A lysine sits at the start of a helix on N-alpha-acetyltransferase 38, the NatC auxiliary subunit from Saccharomycetaceae, offering both a greasy stem and a charged tip. Beside it lie an aspartate and a largely hydrophobic strand. What should an antibody Fv bring to such a site?

The target sequence is: MDILKLSDFIGNTLIVSLTEDRILVGSLVAVDAQMNLLLDHVEERMGSSSRMMGLVSVPRRSVKTIMIDKPVLQELTANKVELMANIV

The starting heavy and light chains are: VH: EVQLVESGGGLVQPGGSLRLSCAASGFLVFVFTSHWVRQAPGKGLEWVASIYQYSGRTSYADSVKGRFTISADTSKNTAYLQMNSLRAEDTAVYYCARSFVALDLEGGVVDSIKYWGQGTLVTVSS VL: DIQMTQSPSSLSASVGDRVTITCRASQSIYSVLAWYQQKPGKAPKLLIYSASNLESGVPSRFSGSRSGTDFTLTISSLQPEDFATYYCQQNFLLYDPYTFGQGTKVEIK

This is the structural model for those sequences.
């Protein structure tokens, strides 16, 4: 979507695919200028196993793919479009 | 190799019911949307229903609301379409399909229906 | 609801021709539009996503563009395997239902 940026997803769950089939599921807390992610309430999944990791800093270079559930994207896009329509 | 296989189509009388299945294999991610898209003979594509796998939220075309139910069983990597109160106008090839939403680091969004099954025919006729 | 108006509904062309198919959205969908190819008896195949991005494995003779609410699929030099029906599809995310254009059948002249 050409109207959202990564910081618009703060407060929402992201699914972050890393190298070697590692997947982190967590809430986005912060994005820094180098696009490093800070995720909270993180569940790490590797194949059929998982563990809870709490607060995790994810370096930009480790990220293969960032995924999101579509209803969350729909809500964020709608809010952004409404906000943009009301800016003077 | 990513694969979607539909089953459960057939001939049914008006007012009847059918349950379609879509078995998936070769997918490594669990955050995706499953879709049913139908095509009446000689007609175009019509979206029917979607289930957002992670949240479980569902969405339906107006033409099927209250009659069709989409569901999924994550342990079997299978989506279903329960079709009730079938009508002649429901006659179509039913495709299952999958999409997922990916973000790039610049905030761009990729969301397209890339994966399609080969379809299963549903005929609603007296 | 968003209406997708696709034109033409059919066309006849020769191998080597340049072919242009258009879709118009009834309101802004930004670049959230896909193009699909479907051959008889087969499932649709994704060609273009996000209005202009070529899907992996799709020949470079296919291209997509956007001007406002008007979207164009172009085949620069039609090949025998390109005779099919083409659909645009919006999934602007905000609004259900997802909407396909009515299709454009490309036939051999």
């Amino acid at each position: 979507m050409d109207i959202l940026k990564l910081s618009d997803f703060i407060g929402n769950t992201l699914i972050v695919s890393l190298t070697e089939d590692r997947i982190l599921v967590g809430s986005l807390v912060a994005v820094d200028a180098q696009m490093n992610l800070l995720l909270d309430h993180v569940e790490e999944r590797m194949g059929s196993s998982s563990r809870m990791m709490g607060l995790v800093s994810v370096p930009r270079r480790s990220v293969k793919t960032i995924m999101i559930d579509k209803p969350v994207l729909q809500e964020l896009t709608a809010n952004k479009v409404e906000l943009m329509a009301n800016i003077v | 190799e990513v694969q979607l296989v539909e089953s459960g189509g057939g001939l049914v009388q008006p007012g009847g019911s059918l349950r379609l299945s879509c078995a998936a294999s070769g997918f490594l991610v669990f955050v995706f949307t499953s879709h049913w898209v139908r095509q009446a003979p000689g007609k175009g594509l019509e979206w029917v229903a979607s289930i957002y796998q992670y949240s479980g939220r569902t969405s339906y075309a107006d033409s099927v609301k209250g009659r069709f139910t989409i569901s999924a069983d994550t342990s079997k990597n299978t989506a279903y379409l329960q079709m009730n109160s079938l009508r002649a106008e429901d006659t179509a090839v039913y495709y299952c399909a999958r999409s997922f939403v990916a973000l790039d680091l610049e905030g761009g969004v990729v969301d397209s229906i890339k994966y399609w099954g080969q379809g299963t025919l549903v005929t609603v006729s007296s | 609801d968003i209406q997708m108006t696709q034109s033409p509904s059919s066309l006849s062309a020769s191998v080597g021709d340049r072919v242009t198919i258009t879709c118009r959205a009834s309101q802004s969908i930004y670049s959230v539009l896909a193009w699909y190819q479907q051959k008889p008896g087969k499932a649709p195949k994704l060609l273009i996503y996000s209005a202009s991005n070529l899907e992996s494995g799709v020949p470079s003779r296919f291209s997509g563009s956007r001007s406002g609410t008007d979207f164009t699929l172009t085949i620069s030099s039609l090949q025998p395997e390109d005779f099919a029906t083409y659909y645009c599809q919006q999934n602007f995310l905000l609004y259900d239902p997802y909407t396909f254009g009515q299709g454009t059948k490309v036939e051999i002249k």

Every structure and binding verdict here comes from prediction, and none from measurement. Numbering runs sequentially along each chain, and the starting Fv is our first lead.

## Heavy-chain 54

Say we change heavy-chain tyrosine 54 to phenylalanine. Do we gain, lose or see no real change? No real change is predicted. The ring still lies against the target's Asp69 and now also meets its Ile15, so the hydroxyl seems dispensable.

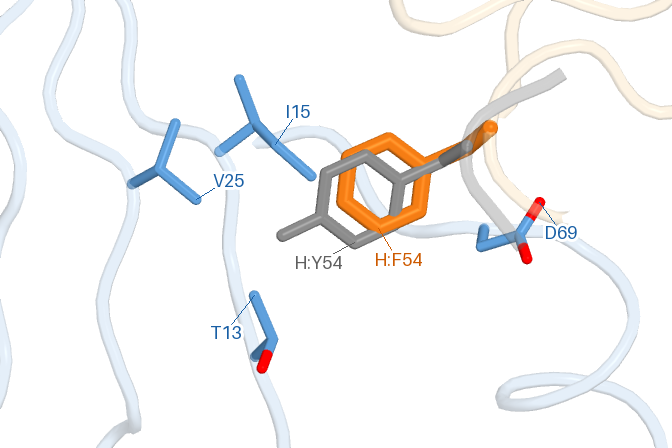
Heavy-chain tyrosine 54 to phenylalanine near target Ile15 and Asp69, with the old side chain gray, the new one orange and target residues blue. Throughout, dashed lines are the polar contacts of just the one model drawn; the discussion ignores those that don't recur across predictions.

## Heavy-chain 54 and light-chain 93

Would heavy-chain tyrosine 54 to threonine, with light-chain leucine 93 to asparagine, bind more weakly or more strongly than the current lead? Probably neither, by prediction. Threonine keeps contact with the target's Asp69. The leucine rests on target Lys70, Leu73 and Gln74, while asparagine only grazes Gln74, so that packing appears to matter little.

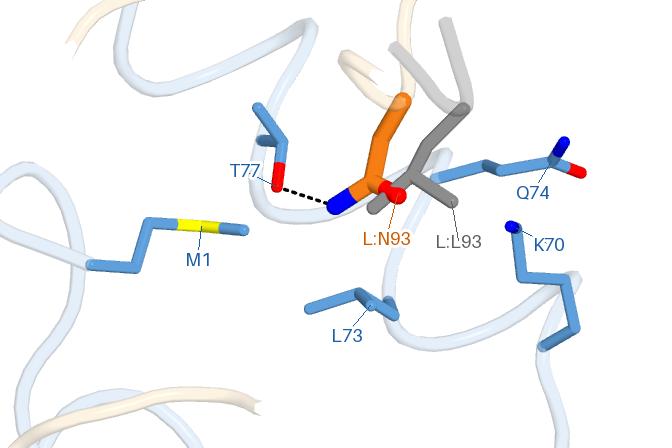
Light-chain leucine 93 to asparagine, with target Lys70, Leu73 and Gln74.

## Heavy-chain 57 and 111

Suppose someone claims that heavy-chain arginine 57 to glutamate, plus aspartate 111 to asparagine, impairs recognition. True? Not true; predicted recognition stays steady. Position 57 leaves the target's Pro71, and position 111 gives up its salt bridge to Lys70. New hydrogen bonds from heavy-chain Tyr52 to target Asp69 and the Lys70 backbone may compensate.

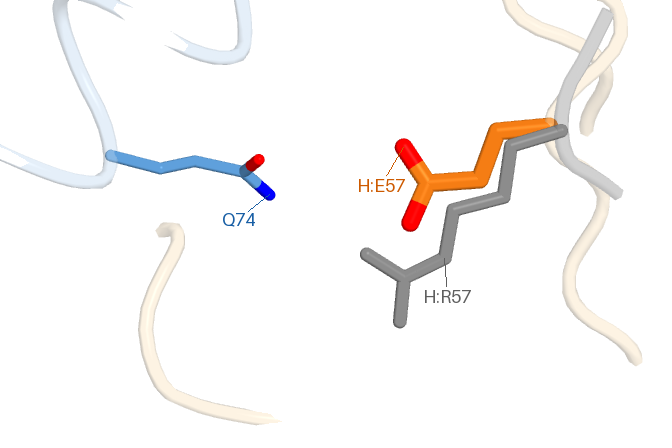
Heavy-chain arginine 57 to glutamate near target Gln74, with the old binder laid onto the new pose.

## Heavy-chain 54 and light-chain 94

Is it true that heavy-chain tyrosine 54 to threonine, with light-chain leucine 94 to proline, leaves binding unaffected? Yes, essentially, in the model. This time threonine hydrogen-bonds to the target's Asp69. Proline meets target Gln74 instead of Ala78 and Val81, and light-chain Leu93 loses its packing, again suggesting that this loop's grip on the helix is adjustable.

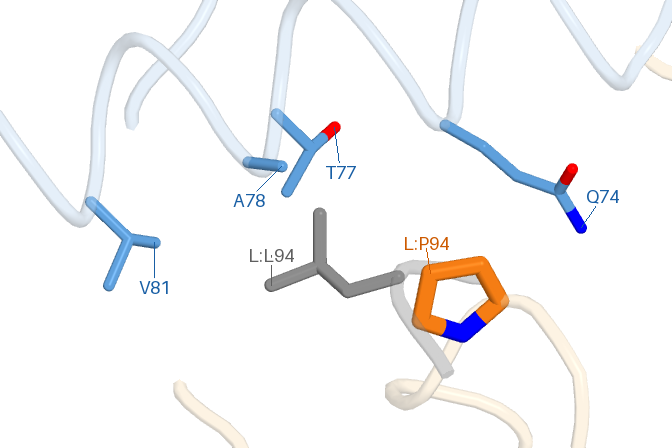
Light-chain leucine 94 to proline, with target Gln74, Ala78 and Val81.

## Heavy-chain 101

What would you expect heavy-chain valine 101 to tryptophan to do, if anything? It is predicted to weaken binding greatly. Valine, in CDR-H3, nestles among the target's Ile68, Lys70 and Leu73. Tryptophan keeps the backbone hydrogen bond to Ile68 but loses the packing against it, and heavy-chain Asp111 lets go of Lys70. Since an earlier design tolerates losing that salt bridge, crowding by the large ring is the likelier cause.

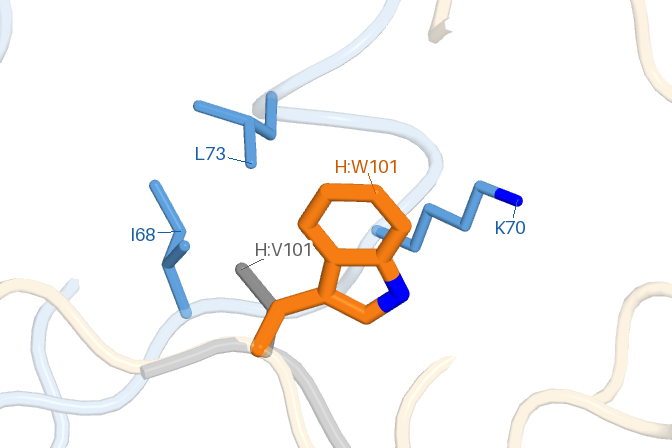
Heavy-chain valine 101 to tryptophan, with target Ile68, Lys70 and Leu73.

## Heavy-chain 103

Would we regret ordering heavy-chain leucine 103 to arginine? Probably; predicted binding gets worse. Leucine lies against the target's Phe9 and Ile66. Arginine keeps the backbone bond to Ile66 and reaches target Lys5, Leu6 and the Leu4 backbone, but leaves the Ile66 side chain. A charge in this oily spot plausibly costs more than the new contacts repay.

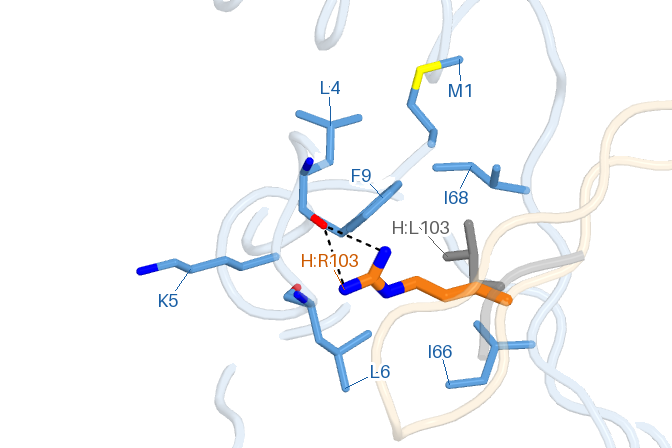
Heavy-chain leucine 103 to arginine, with target Leu4, Lys5, Leu6, Phe9 and Ile66.

## Heavy-chain 53 and light-chain 95

Say we introduce heavy-chain glutamine 53 to asparagine and light-chain tyrosine 95 to phenylalanine. Gain, loss or no change? A predicted gain, and this becomes the current lead. Neither old residue holds steady contact with the target, nor does the asparagine. The phenylalanine's backbone hydrogen-bonds to target Gln74, and heavy-chain Phe100 settles onto Met67, while some packing elsewhere is lost. The effect may be indirect, and we cannot credit either replacement alone.

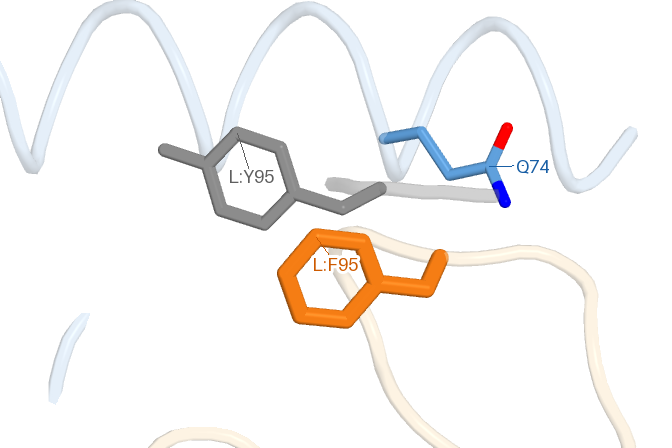
Light-chain tyrosine 95 to phenylalanine, with target Gln74.

## Heavy-chain 105

Would heavy-chain leucine 105 to phenylalanine bind more weakly or more strongly than the current lead? More strongly, the prediction says, and we carry it forward. Leucine packs only against the target's Arg60. Phenylalanine keeps that contact and adds Leu6, Met35, Val63 and Ile66, apparently filling a hydrophobic pocket that leucine leaves open.

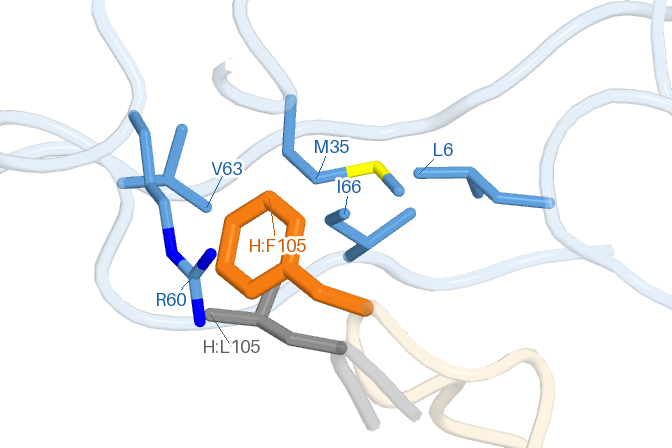
Heavy-chain leucine 105 to phenylalanine, with target Leu6, Met35, Arg60, Val63 and Ile66.

## Heavy-chain 52 and 55

Is it fair to say that heavy-chain tyrosine 52 to histidine, with serine 55 to aspartate, impairs recognition? Yes, predicted recognition suffers badly. Histidine preserves the packing on the target's Lys70 and Pro71. Serine's hydrogen bond to target Asp69, however, gives way to a close approach of like charges. Repulsion is the natural suspect, though the histidine may share the blame.

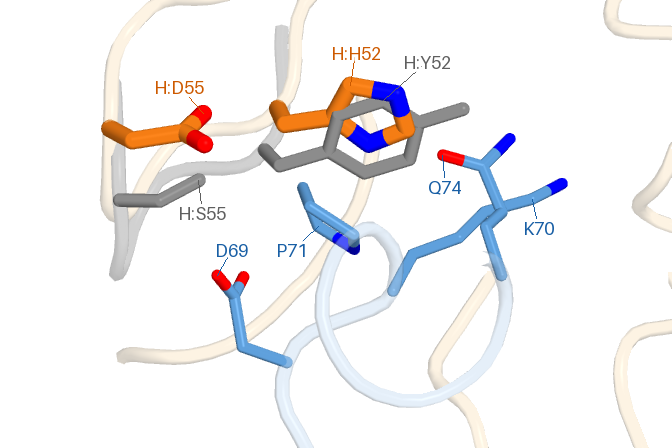
Heavy-chain tyrosine 52 to histidine and serine 55 to aspartate, with target Asp69, Lys70 and Pro71.

## Heavy-chain 28 and 105

Do heavy-chain leucine 28 to proline and phenylalanine 105 to proline leave binding unaffected? No, predicted binding drops. Position 28 loses the target's Ile23, and position 105 withdraws from its pocket, only brushing Met35 and Arg60. Emptying the pocket could explain this, but either proline might also distort its loop.

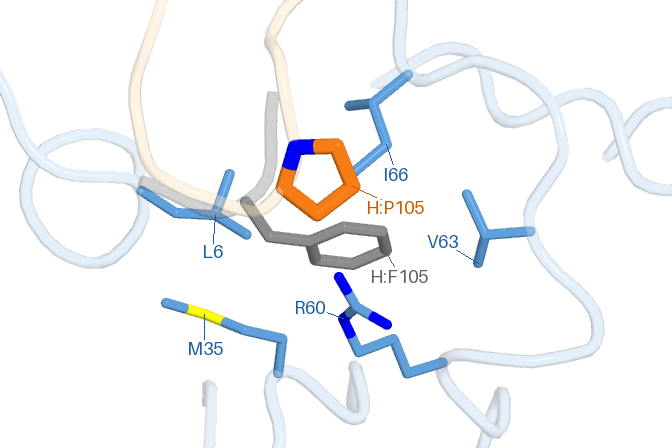
Heavy-chain phenylalanine 105 to proline, with target Leu6, Met35, Arg60, Val63 and Ile66.

## Heavy-chain 100

What should heavy-chain phenylalanine 100 to tyrosine do to binding strength? Probably nothing, by prediction. Both rings lie on the target's Met67, and the added hydroxyl seems to find room without finding a partner.

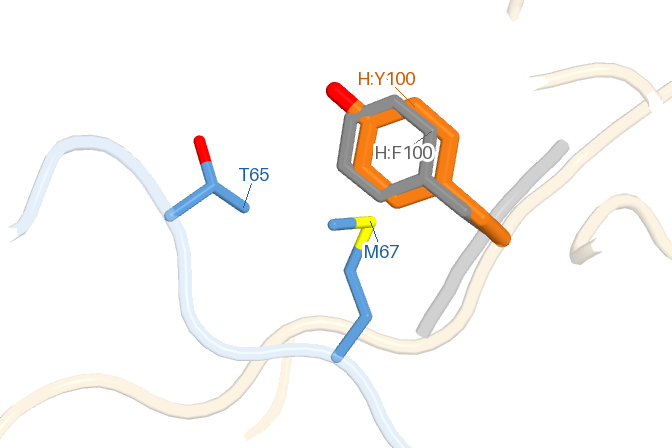
Heavy-chain phenylalanine 100 to tyrosine, with target Thr65 and Met67.

## Heavy-chain 103 again

Is heavy-chain leucine 103 to isoleucine an order we would regret? Not really; predicted binding is about the same. Isoleucine loses the lead's contact with target Ile68 but keeps Phe9, Ile66 and the backbone bond. Set beside arginine, this suggests that hydrophobic character matters more than exact branching.

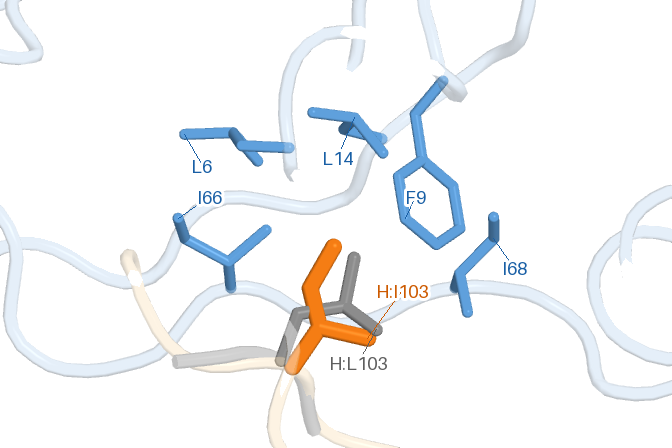
Heavy-chain leucine 103 to isoleucine, with target Phe9, Ile66 and Ile68.

## Light-chain 29

Say we change light-chain isoleucine 29 to leucine. Do we gain, lose or stay level? We stay level in the model. Isoleucine only skims the target's Met1 and leucine makes no lasting contact, so little seems to be at stake.

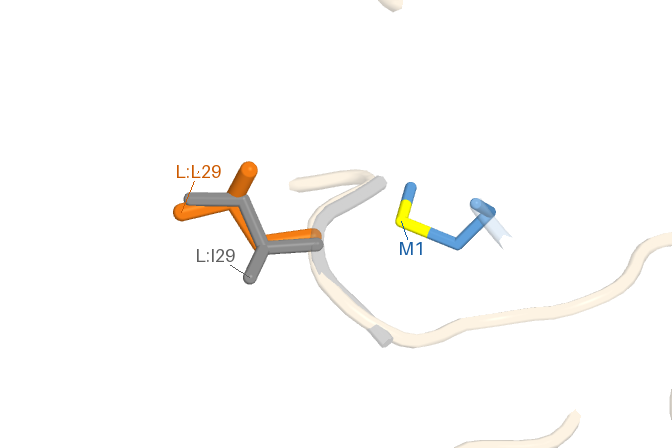
Light-chain isoleucine 29 to leucine, with target Met1.

## Heavy-chain 57 and light-chain 94

Would heavy-chain arginine 57 to asparagine, with light-chain leucine 94 to methionine, be weaker or stronger than the current lead? The two are predicted to be roughly equal. Asparagine stays on the target's Pro71 but lacks arginine's hydrogen bond to Gln74. Methionine keeps target Thr77 and Ala78 and extends to Val81. Both positions look permissive.

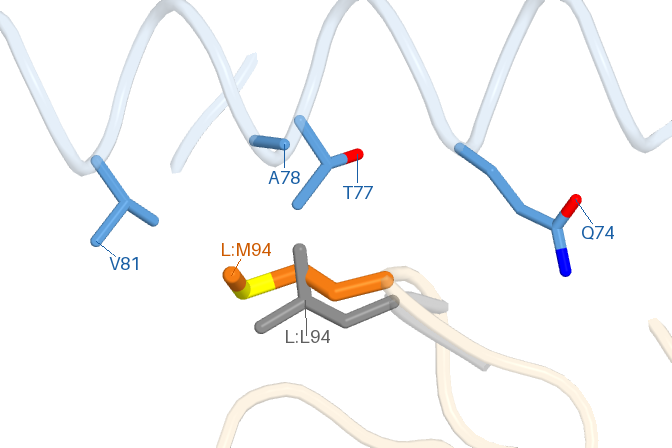
Light-chain leucine 94 to methionine, with target Thr77, Ala78 and Val81.

## Light-chain 93

Someone asserts that light-chain leucine 93 to aspartate impairs recognition. Is that so? Yes, according to the prediction. In the current lead, leucine only brushes the target's Met1, Leu73, Gln74 and Thr77, and aspartate grazes Gln74 alone. Hydrogen bonds shift elsewhere, but the contacts offer no clear explanation. Asparagine is tolerated in an earlier paired design, so the charge may be the trouble.

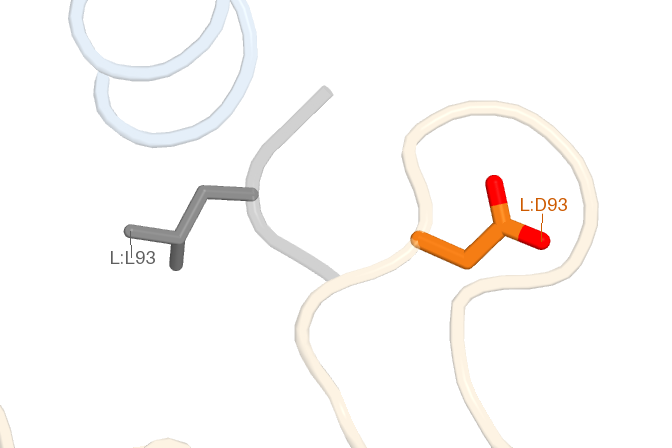
Light-chain leucine 93 to aspartate, with the old binder laid onto the new pose and no target residue close enough to draw.

## Heavy-chain 55

Is binding indifferent to heavy-chain serine 55 to glutamate? No, it is predicted to drop. The serine side chain hydrogen-bonds to the target's Asp69, whereas glutamate does so only through its backbone. As with aspartate, we have probably traded a useful hydroxyl for an unwelcome negative charge, and here the replacement stands alone.

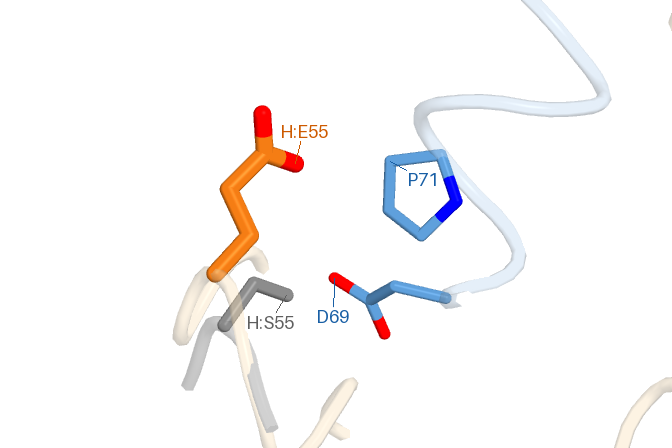
Heavy-chain serine 55 to glutamate, with target Asp69 and Pro71.

## Heavy-chain 101 and 109

What do you expect from heavy-chain valine 101 to leucine together with valine 109 to phenylalanine? They are predicted to weaken binding. Leucine keeps valine's contacts with target Ile68 and Lys70 and adds Leu73, which position 109 touches before and after. Heavy-chain Asp111 stops packing on Lys70. The echo of the tryptophan design suggests crowding, though we cannot separate the two replacements.

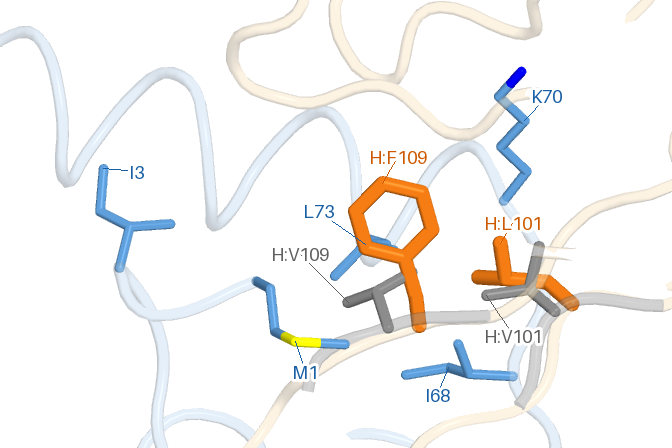
Heavy-chain valine 101 to leucine and valine 109 to phenylalanine, with target Ile68, Lys70 and Leu73.

## Heavy-chain 54 again

Would we be sorry to order heavy-chain tyrosine 54 to lysine? Probably; modelled binding gets worse. Like tyrosine, lysine lies against the target's Asp69, but it forms no salt bridge, and heavy-chain Ser55 loses its hydrogen bond to that aspartate. With phenylalanine and threonine tolerated earlier, the long charged chain may be unsettling its neighbor.

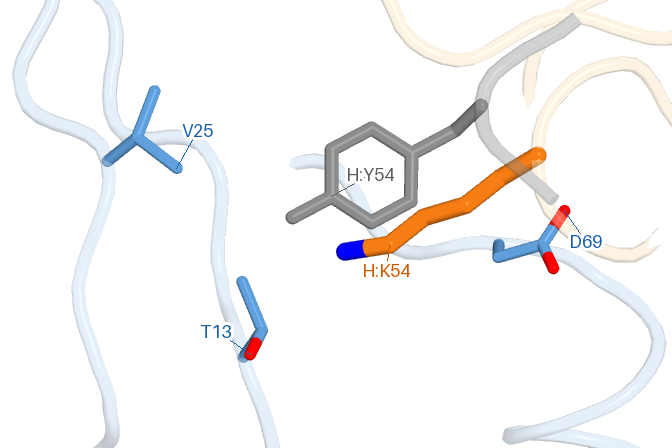
Heavy-chain tyrosine 54 to lysine, with target Thr13, Val25 and Asp69.

## What the target wants

Which design comes out best? It is the one carrying heavy-chain glutamine 53 to asparagine, heavy-chain leucine 105 to phenylalanine and light-chain tyrosine 95 to phenylalanine. It is predicted to bind far better than the start, with moderate confidence in the modelled interface.

Its sequences are: VH: EVQLVESGGGLVQPGGSLRLSCAASGFLVFVFTSHWVRQAPGKGLEWVASIYNYSGRTSYADSVKGRFTISADTSKNTAYLQMNSLRAEDTAVYYCARSFVALDFEGGVVDSIKYWGQGTLVTVSS VL: DIQMTQSPSSLSASVGDRVTITCRASQSIYSVLAWYQQKPGKAPKLLIYSASNLESGVPSRFSGSRSGTDFTLTISSLQPEDFATYYCQQNFLLFDPYTFGQGTKVEIK

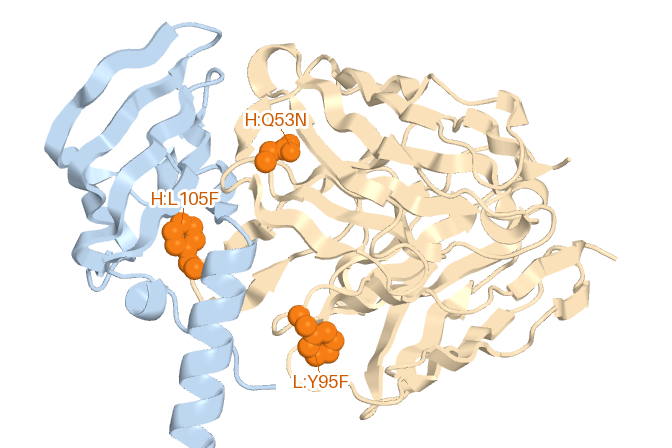
The whole final complex, with the target pale blue, the binder pale orange and side chains that differ from the start as orange spheres.

The predictions favor a CDR-H3 whose backbone pairs with the target's Ile66 and Ile68, with side chains sized to their surroundings. That means a small valine at heavy-chain 101, leucine or isoleucine at 103 against target Phe9, and phenylalanine at 105 in the pocket of target Leu6, Met35, Val63 and Ile66. Either phenylalanine or tyrosine serves at heavy-chain 100, over target Met67.

Beside the target's Asp69, they favor serine at heavy-chain 55 and an uncharged residue at 54. Heavy-chain 57 and light-chain 29 and 94 allow more freedom, and even the salt bridge to target Lys70 appears negotiable. The predictions argue against bulk at heavy-chain 101, arginine at 103, lysine at 54, and acids at heavy-chain 55 or light-chain 93. They also disfavor the paired prolines at heavy-chain 28 and 105. Extra contacts seem to pay only when the side chain's size and chemistry suit the spot.